The binder, a nanobody, covered a mostly helical surface of its target, a DUF7344 domain-containing protein from Natrialbaceae, and reached onto a neighbouring loop and strand. Nothing was measured in the laboratory: all structures were computed, and each effect was judged from the predicted interface.

Target sequence: MSDATGELDTVLELCRVEHRRIVLAILLKDRRALTLNDLTKEIVRHNHRMSITDVPSETVSRIHLSVVHQHVPKLADAKVITYDRERQLVEPTDRLDGLESSLSTIIGLDSDLDILDTG

Starting binder: QVQLQESGGGLVQPGGSLRLSCAASGRISDDDPMSWFRQAPGKEREFVAVALLRGRYTFYADSVQGRFTVSRDDAKNTVYLQMNSLKPEDTAVYYCAIERFLISGEFQEYWGQGTQVTVSS

Predicted complex (target, then binder):
């Protein structure tokens, strides 16, 4: 989905899935290019609360592949990131910055996410 | 140390169906995800589908959702792509891949040679 003219619909779609909200929160916090590995580790840290080496390998693989093949494409289609496949880098765009208020508001409704400063 | 061989490509009319197969050999684990990608002439290679955890978890590109089904036969180390309701836009070389993400952050990729799918009236 890539409806550039429907900002509310875009924000709601991007925030519908918990793992995607975690990705958005990290991108809004760090405001820099992040590797797919960085994003995967943050989702694991948030959802499993244990060392990544103690998480079952199939769980890590499922999270990583969902980031690579579901979440990153959705974010790229909405033009809030660019994705460099060869470098495995996700970079936030000016559009992400322009949507920060709306995204932070919706993400902030999830009191379990301590990554983003909602204040 | 992983070899992948695709088969089942061919020429089909719009609305038709094809089933692709990819046999894997070498050091393969039940935990290894098995993916399908495609590349049309003049375009970048794009993700199509992936099966992991013996096919219990699958993900599809939006462009093929509802039309393609990926499945896996662990006994044969084989992944299948059932392609229904084919469109001319599905014309591409289809590649099988294993994308192995190690806990260390190291990434390993293994690719097949590809099989041509042509959807044409």
């Amino acid at each position: 989905m890539s409806d550039a003219t429907g900002e509310l619909d875009t924000v709601l779609e991007l925030c519908r899935v918990e793992h995607r909200r975690i990705v958005l929160a990290i991108l809004l916090k760090d405001r820099r290019a992040l590797t797919l590995n960085d994003l995967t580790k943050e989702i694991v840290r948030h959802n499993h609360r244990m060392s990544i080496t103690d998480v079952p390998s199939e769980t890590v693989s499922r999270i990583h592949l969902s980031v690579v093949h579901q979440h990153v494409p959705k974010l790229a289609d909405a033009k809030v990131i660019t994705y460099d496949r060869e470098r495995q880098l996700v970079e936030p765009t000016d559009r992400l910055d322009g949507l920060e208020s709306s995204l932070s508001t919706i993400i902030g409704l999830d009191s379990d996410l301590d990554i983003l400063d909602t204040g | 140390q992983v070899q992948l061989q695709e088969s089942g490509g061919g020429l089909v009319q719009p609305g038709g169906s094809l089933r692709l197969s990819c046999a894997a050999s070498g050091r393969i684990s039940d935990d290894d995800p098995m993916s399908w990608f495609r590349q049309a002439p003049g375009k970048e290679r794009e993700f199509v589908a992936v099966a992991l955890l013996r096919g219990r978890y699958t993900f599809y590109a939006d462009s093929v959702q509802g039309r393609f089904t990926v499945s896996r036969d662990d006994a044969k180390n084989t992944v299948y792509l059932q392609m229904n309701s084919l469109k001319p836009e599905d014309t591409a070389v289809y590649y099988c891949a294993i994308e192995r993400f190690l806990i260390s952050g190291e990434f390993q990729e293994y690719w097949g040679q590809g099989t041509q799918v042509t959807v044409s009236s």

Residues are numbered sequentially along each chain, not by an antibody scheme. In the starting model, the binder's CDR1 loop lay against target E58 and L65, CDR2 followed the target from E58 to Q70, and CDR3 met target residues including H64, L65, H69 and Q88. Framework residues F37 and F47 also rested on target H69. Each step mutated the parent, meaning the best binder so far.

## Step 1: P33Y/F101L/E109W

Binder P33 in CDR1 rested on target L65. In CDR3, F101 contacted target N37, V60 and H64, and E109 grazed target R85. Replacing all three was predicted to diminish binding greatly, and the parent was retained. The variant could not be placed reliably on the target, so the loss could not be traced to any one mutation.

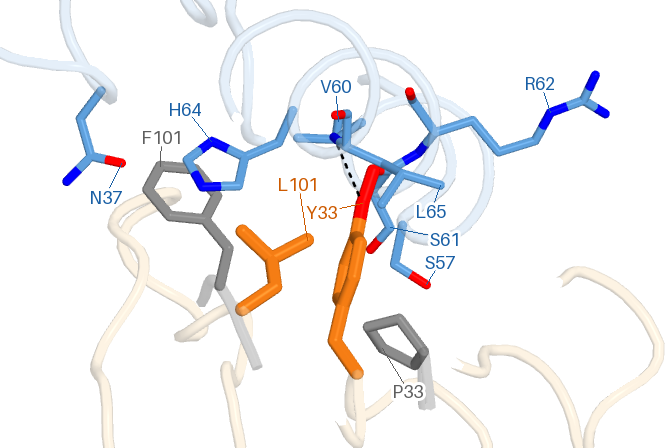
P33Y and F101L are shown near target N37, V60, H64 and L65, with old side chains gray, new ones orange and target residues blue. Only one of the repeated predictions is pictured each time, with dashes for its possible hydrogen bonds; the description keeps to bonds found in a majority of the models.

## Step 2: E109R

Binder E109, at the fringe of the interface by target R85, had its charge reversed. This was expected to hurt and was not kept. No dependable pose emerged. Losing an acid near a target arginine may have mattered in this particular parent, but there were no contacts to confirm it.

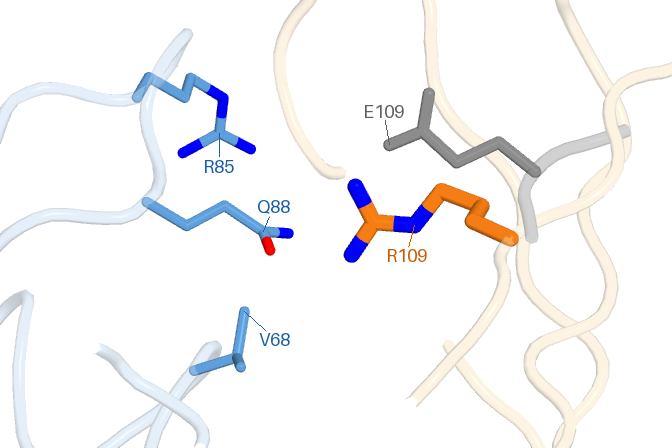
E109R is shown with target V68, R85 and Q88.

## Step 3: D31Y/F107R

D31 in CDR1 sat against the like-charged target E58, and F107 in CDR3 lay on target Q88. Changing them to tyrosine and arginine was predicted to diminish binding, so the parent stood. The binder's position became uncertain, leaving it unclear which mutation was responsible.

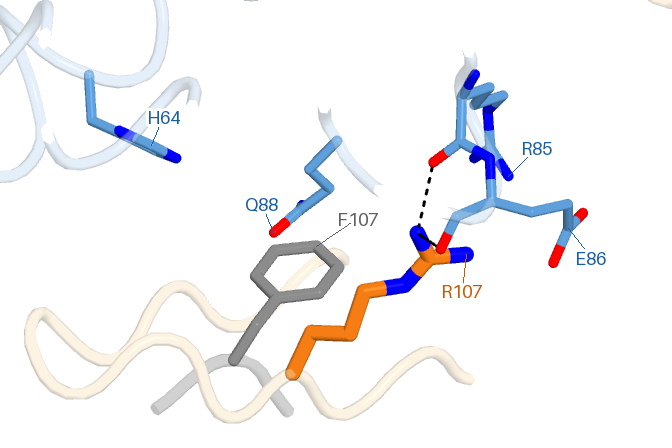
F107R is shown with target H64, R85, E86 and Q88.

## Step 4: G55S

G55 in CDR2, which had no consistent target contact, became serine. The mutation was predicted to boost binding and was carried forward. Binder S55 and R54 both gained backbone hydrogen bonds with target E58, and binder L52 and R54 replaced L53 in packing against it. Serine is less flexible than glycine and probably favoured a loop shape that gathered around this glutamate.

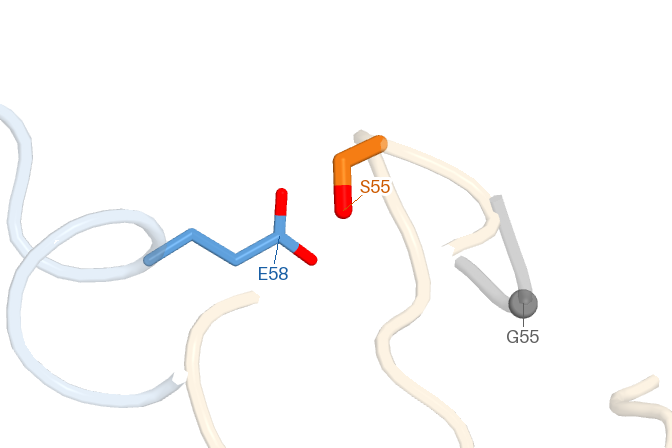
G55S is shown with target E58, with the old binder overlaid on the new pose.

## Step 5: D30M/D31Y

Two CDR1 aspartates were exchanged for larger, uncharged residues: D30 had brushed target E58, and D31 lay on target S57. The pair was expected to hurt badly and was discarded. Binder M30 found no stable partner, Y31 leaned on target E58, and binder E109 gained a salt bridge with target R85. These contacts did not explain the loss, although both variants containing D31Y had fared poorly.

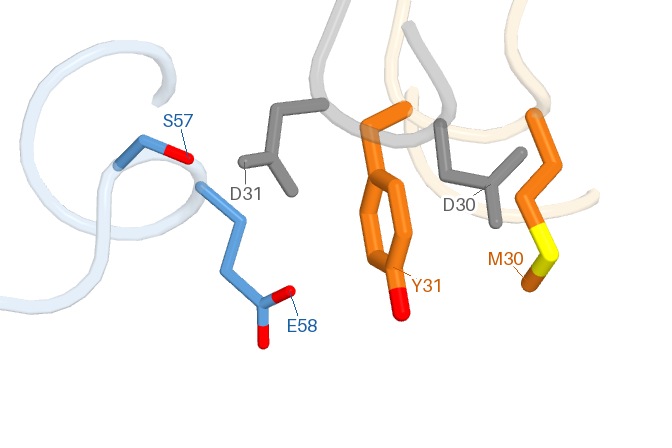
D30M and D31Y are shown with target S57 and E58.

## Step 6: F101I/F107L/E109R

In CDR3, F101 touched target N37, T40, V60 and H64, F107 touched target Q88, and E109 had no lasting contact. Together, the three mutations were expected to help, and the variant became the parent.

I101 settled against target S61, H64 and L65, L107 met target V68, and R109 skimmed target V68 and H69. The smaller aliphatic side chains may have fitted the helical surface better than the rings. E109R had hurt on its own, so either its companions outweighed it or its effect depended on the setting.

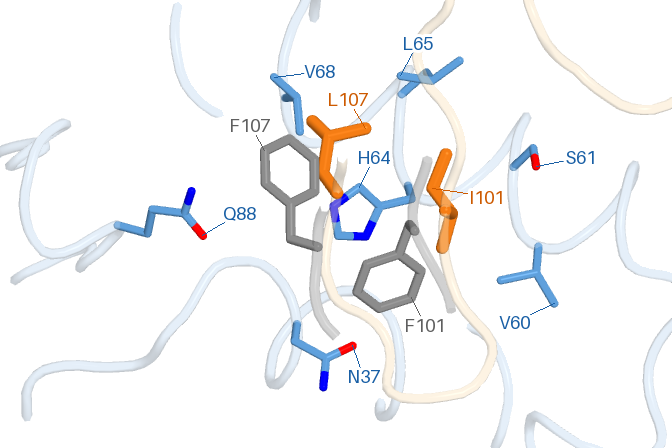
F101I and F107L are shown with target N37, S61, H64, L65, V68 and Q88.

## Step 7: R54N

R54 in CDR2 lay against target E58 and shared a backbone hydrogen bond with it. Asparagine here was predicted to diminish binding sharply, and arginine stayed. N54 made no steady contact, and binder L52 and S55 also lost their hold on target E58. New packing elsewhere, including binder L53 on that glutamate, apparently did not compensate for removing a long, positive side chain beside it.

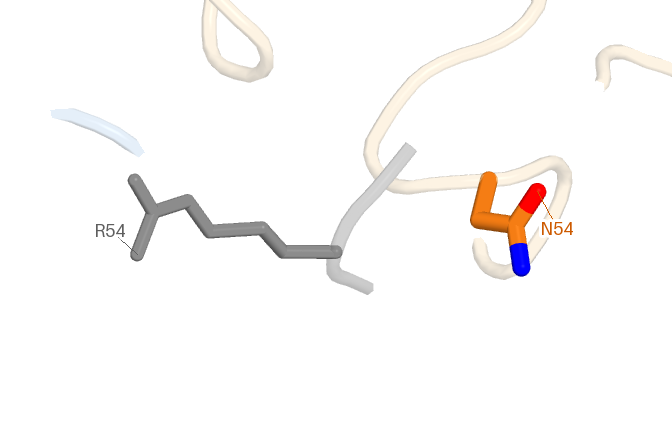
R54N is shown with the old binder overlaid on the new pose and no target residue near enough to draw.

## Step 8: R54L/I103F

Binder R54, still engaged with target E58, became leucine, while I103 in CDR3, which had no regular contact in this parent, became phenylalanine. The combination was expected to hurt severely and was dropped. L54 preserved both the packing and the backbone hydrogen bond with target E58, and F103 remained unengaged, so the contacts offered no explanation.

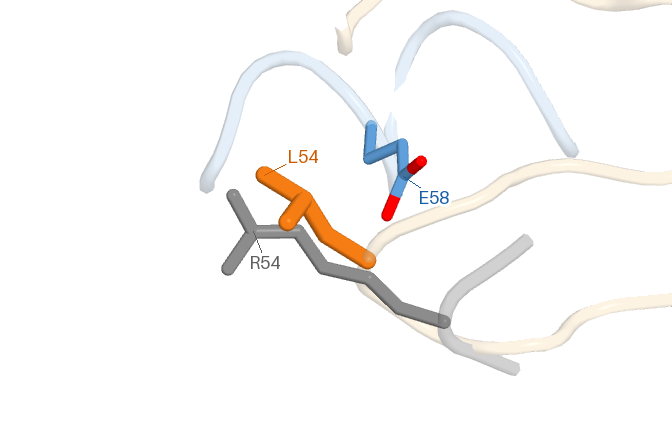
R54L from the double mutant is shown with target E58.

## Step 9: R54L

Leucine alone now replaced binder R54 beside target E58. A large drop in binding was again predicted, leaving the parent unchanged and showing that the previous loss did not require I103F. L54 retained the contacts with target E58, but the binder shifted and its E99 stopped packing against target H69. Arginine probably supplied something beyond those contacts, plausibly attraction to the glutamate's negative charge.

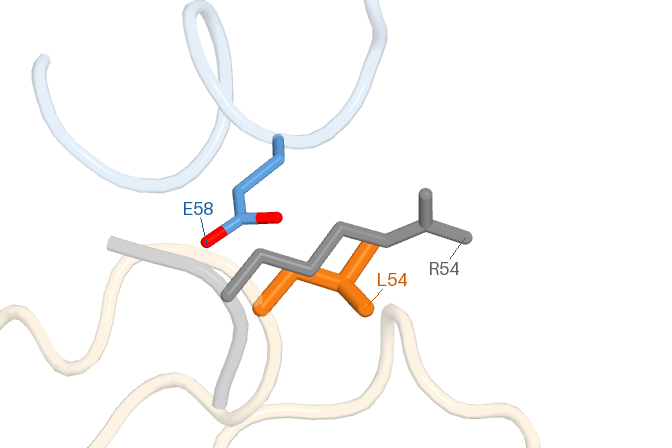
The single mutation R54L is shown with target E58.

## Step 10: I101L

I101 in CDR3, which contacted target S61, H64 and L65, was swapped for its isomer leucine. Predicted binding was essentially unchanged, and isoleucine was retained. L101 lay on target V60 and H64, suggesting that either aliphatic shape could cover the patch around this histidine.

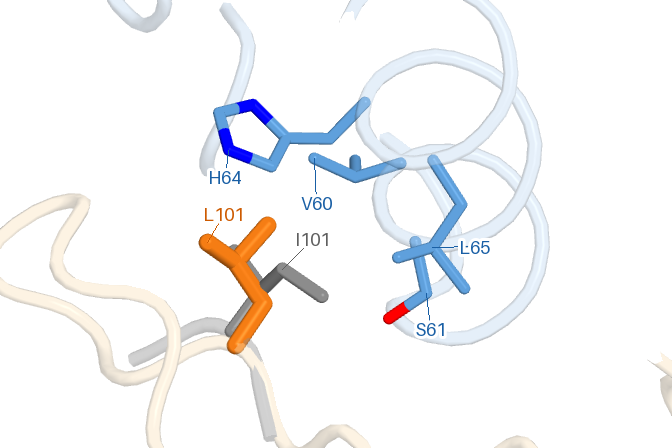
I101L is shown with target V60, S61, H64 and L65.

## Step 11: R54A

Alanine removed most of the binder R54 side chain that lay by target E58. This was predicted to diminish binding strongly and was rejected. A54 only grazed the glutamate, and the pose moved. Polar, hydrophobic and small replacements had now all done poorly, consistent with a need for arginine's charge, its reach or both.

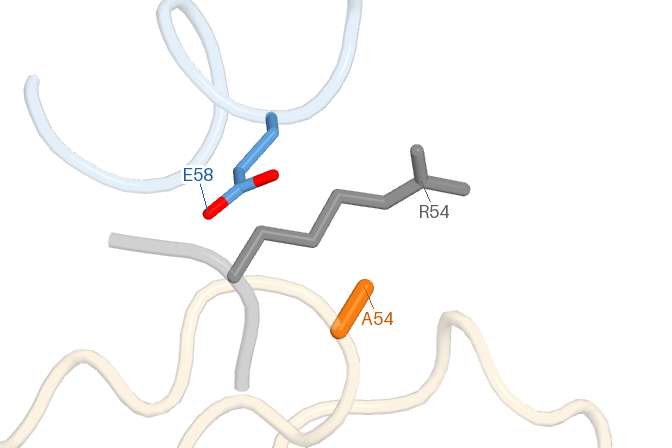
R54A is shown with target E58.

## Step 12: P33I

P33 in CDR1, resting on target L65, became isoleucine. The change was expected to hurt greatly, so the parent kept its proline. No trustworthy pose was obtained. Although isoleucine normally pairs well with leucine, its branched bulk may have crowded this spot or distorted the loop, as tyrosine might have done in step 1.

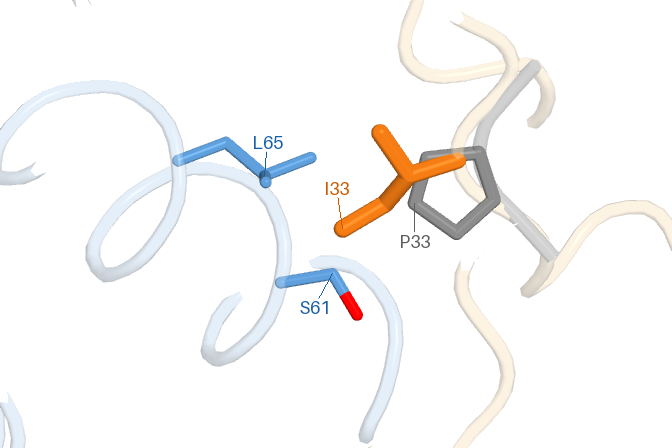
P33I is shown with target S61 and L65, with the variant overlaid on the parent's pose.

## Step 13: F59M

F59 in CDR2 lay across target H69 and Q70. Substituting methionine was expected neither to help nor to hurt appreciably, and it was not adopted. M59 held both contacts and also reached target L65 and S66. An aromatic ring therefore seemed dispensable, and touching more residues brought no evident benefit.

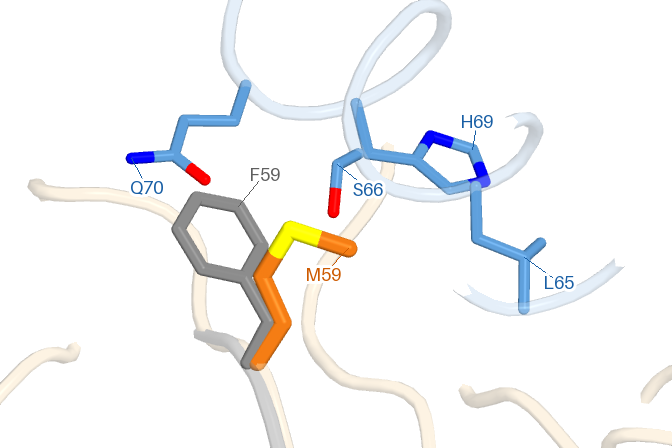
F59M is shown with target L65, S66, H69 and Q70.

## Step 14: E106T

E106 in CDR3, with no persistent target contact, became threonine. This was predicted to boost binding and entered the parent. T106 made only glancing contact with target Q88, while binder I101 lost its packing on target L65. The contacts did not account for the gain, which may have come from removing a negative charge or altering the loop's shape.

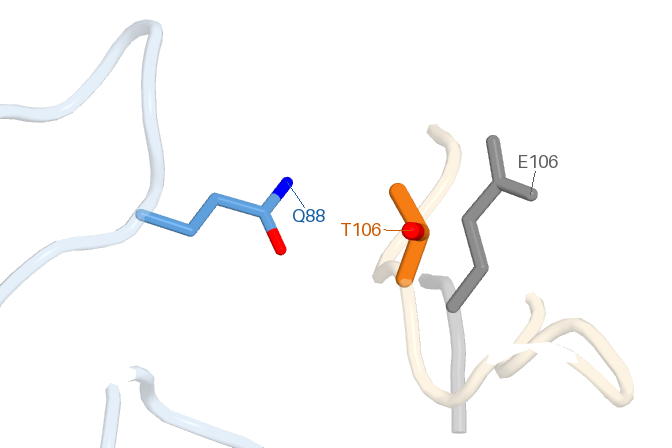
E106T is shown with target Q88.

## Step 15: L52V

L52 in CDR2 sat against target E58 and R62. Shortening it to valine was expected to hurt substantially, and leucine was kept. V52 scarcely reached target E58. Although binder S55 gained packing there, binder L53 and R54 lost their backbone hydrogen bonds to the glutamate, and binder D31 lost its hydrogen bond to target S57. Leucine's length probably helped seat both loops.

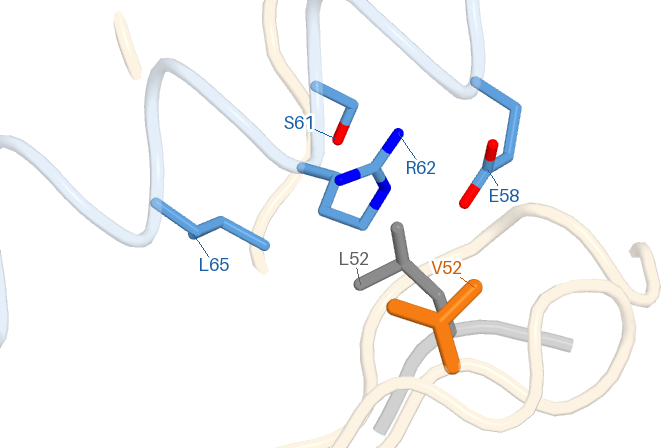
L52V is shown with target E58, S61, R62 and L65.

## Step 16: R56P

R56 in CDR2 had no stable contact with the target. Proline in its place was predicted to diminish binding and was set aside. P56 was equally unengaged, but binder L53 and R54 lost their backbone hydrogen bonds with target E58, and R54 lost its packing too. Proline's constrained backbone likely disturbed the loop shape that supported them.

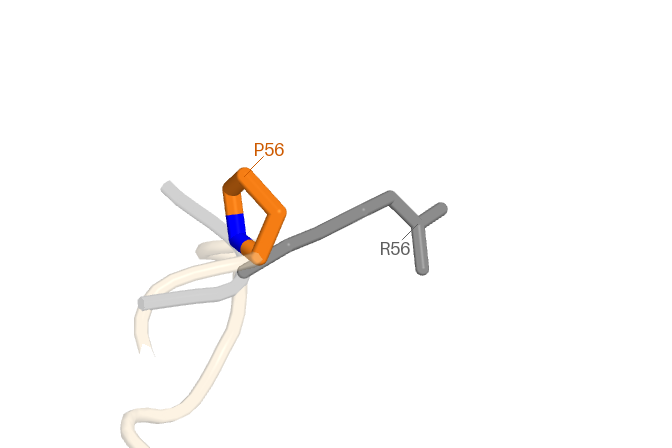
R56P is shown with no target residue close enough to draw.

## Step 17: R54Y/Y57F

In CDR2, R54 beside target E58 became tyrosine, and Y57, lying on target R62, lost its hydroxyl. The pair was expected to hurt heavily, and the parent remained. The binder adopted a different pose: Y54 met target P73 and K74 and formed hydrogen bonds with target D77 and, through the backbone, Q70, while F57 moved to target L65 and H69. Losing arginine was a plausible cause given the earlier steps, but Y57F was never tested alone.

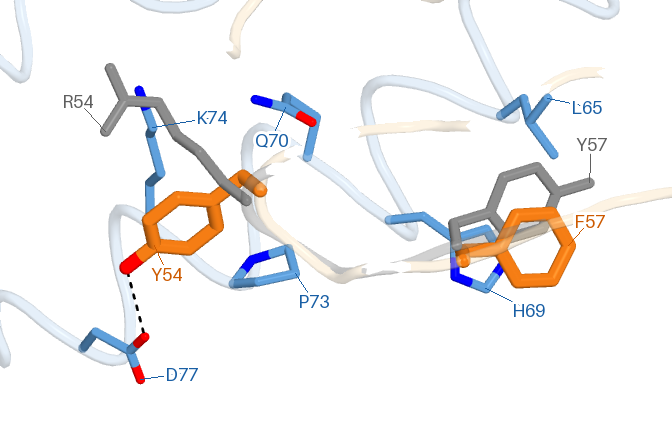
R54Y and Y57F are shown with target L65, H69, Q70, P73, K74 and D77, with the old binder overlaid on the new pose.

## Step 18: P33G/F59L

Binder P33, on target L65, became glycine, and binder F59, on target H69 and Q70, became leucine. The double mutation was predicted to boost binding and was kept. G33 only brushed target L65, while L59 preserved both of its contacts. Binder D31 gained packing on target S57 and a backbone hydrogen bond with target S61, and binder L52 reached target L65. Glycine may have let CDR1 settle closer, although neither mutation was isolated.

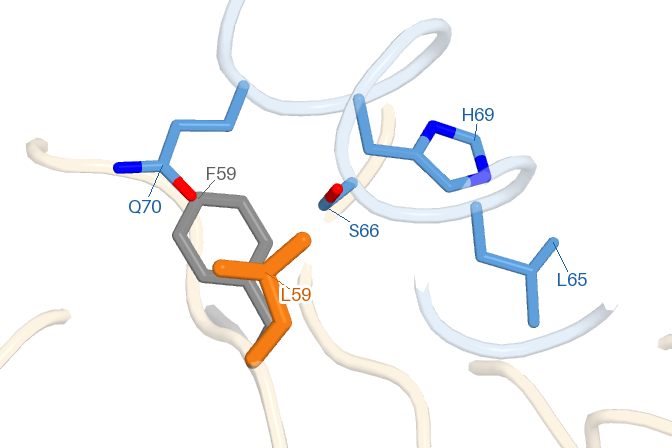
F59L is shown with target L65, S66, H69 and Q70.

## The resulting design

The best design carried P33G/G55S/F59L/F101I/E106T/F107L/E109R. It had a confidently modelled interface and was predicted to bind far better than the starting nanobody.

Final binder: QVQLQESGGGLVQPGGSLRLSCAASGRISDDDGMSWFRQAPGKEREFVAVALLRSRYTLYADSVQGRFTVSRDDAKNTVYLQMNSLKPEDTAVYYCAIERILISGTLQRYWGQGTQVTVSS

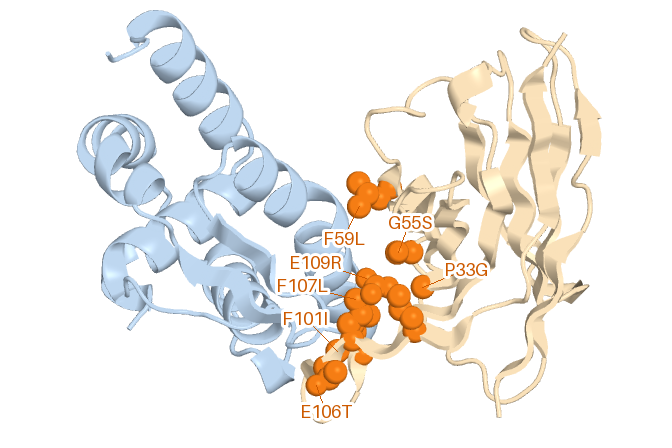
The final complex is shown with the target pale blue, the binder pale orange and side chains that differ from the start as orange spheres.

## What the predictions favoured

Around target E58 and R62, the predictions favoured a CDR2 with leucine at 52, arginine at 54 and serine at 55. In the final model, S55 hydrogen-bonded to target E58, while L52 and Y57 lay on target R62. Binder R54 was not among the final contacts, yet every earlier replacement had been expected to hurt greatly. In CDR1, D31 supplied hydrogen bonds to target S57 and S61, and position 33 suited a compact residue.

Along the target's helical surface from S61 to Q70, medium-sized aliphatic side chains served at binder positions 59, 101 and 107, with some latitude at the first two. Threonine was preferred to glutamate at 106. Binder F37, F47 and a hydrogen-bonding E99 surrounded target H69, and binder E44 and D62 formed salt bridges with target R85 and K74, respectively, although none of these was probed by mutation.

The predictions argued against uncharged replacements for binder R54, a shorter side chain at 52, proline at 56 and bulk at 33. Less certainly, because it was only tested in combinations, they also disfavoured tyrosine at 31.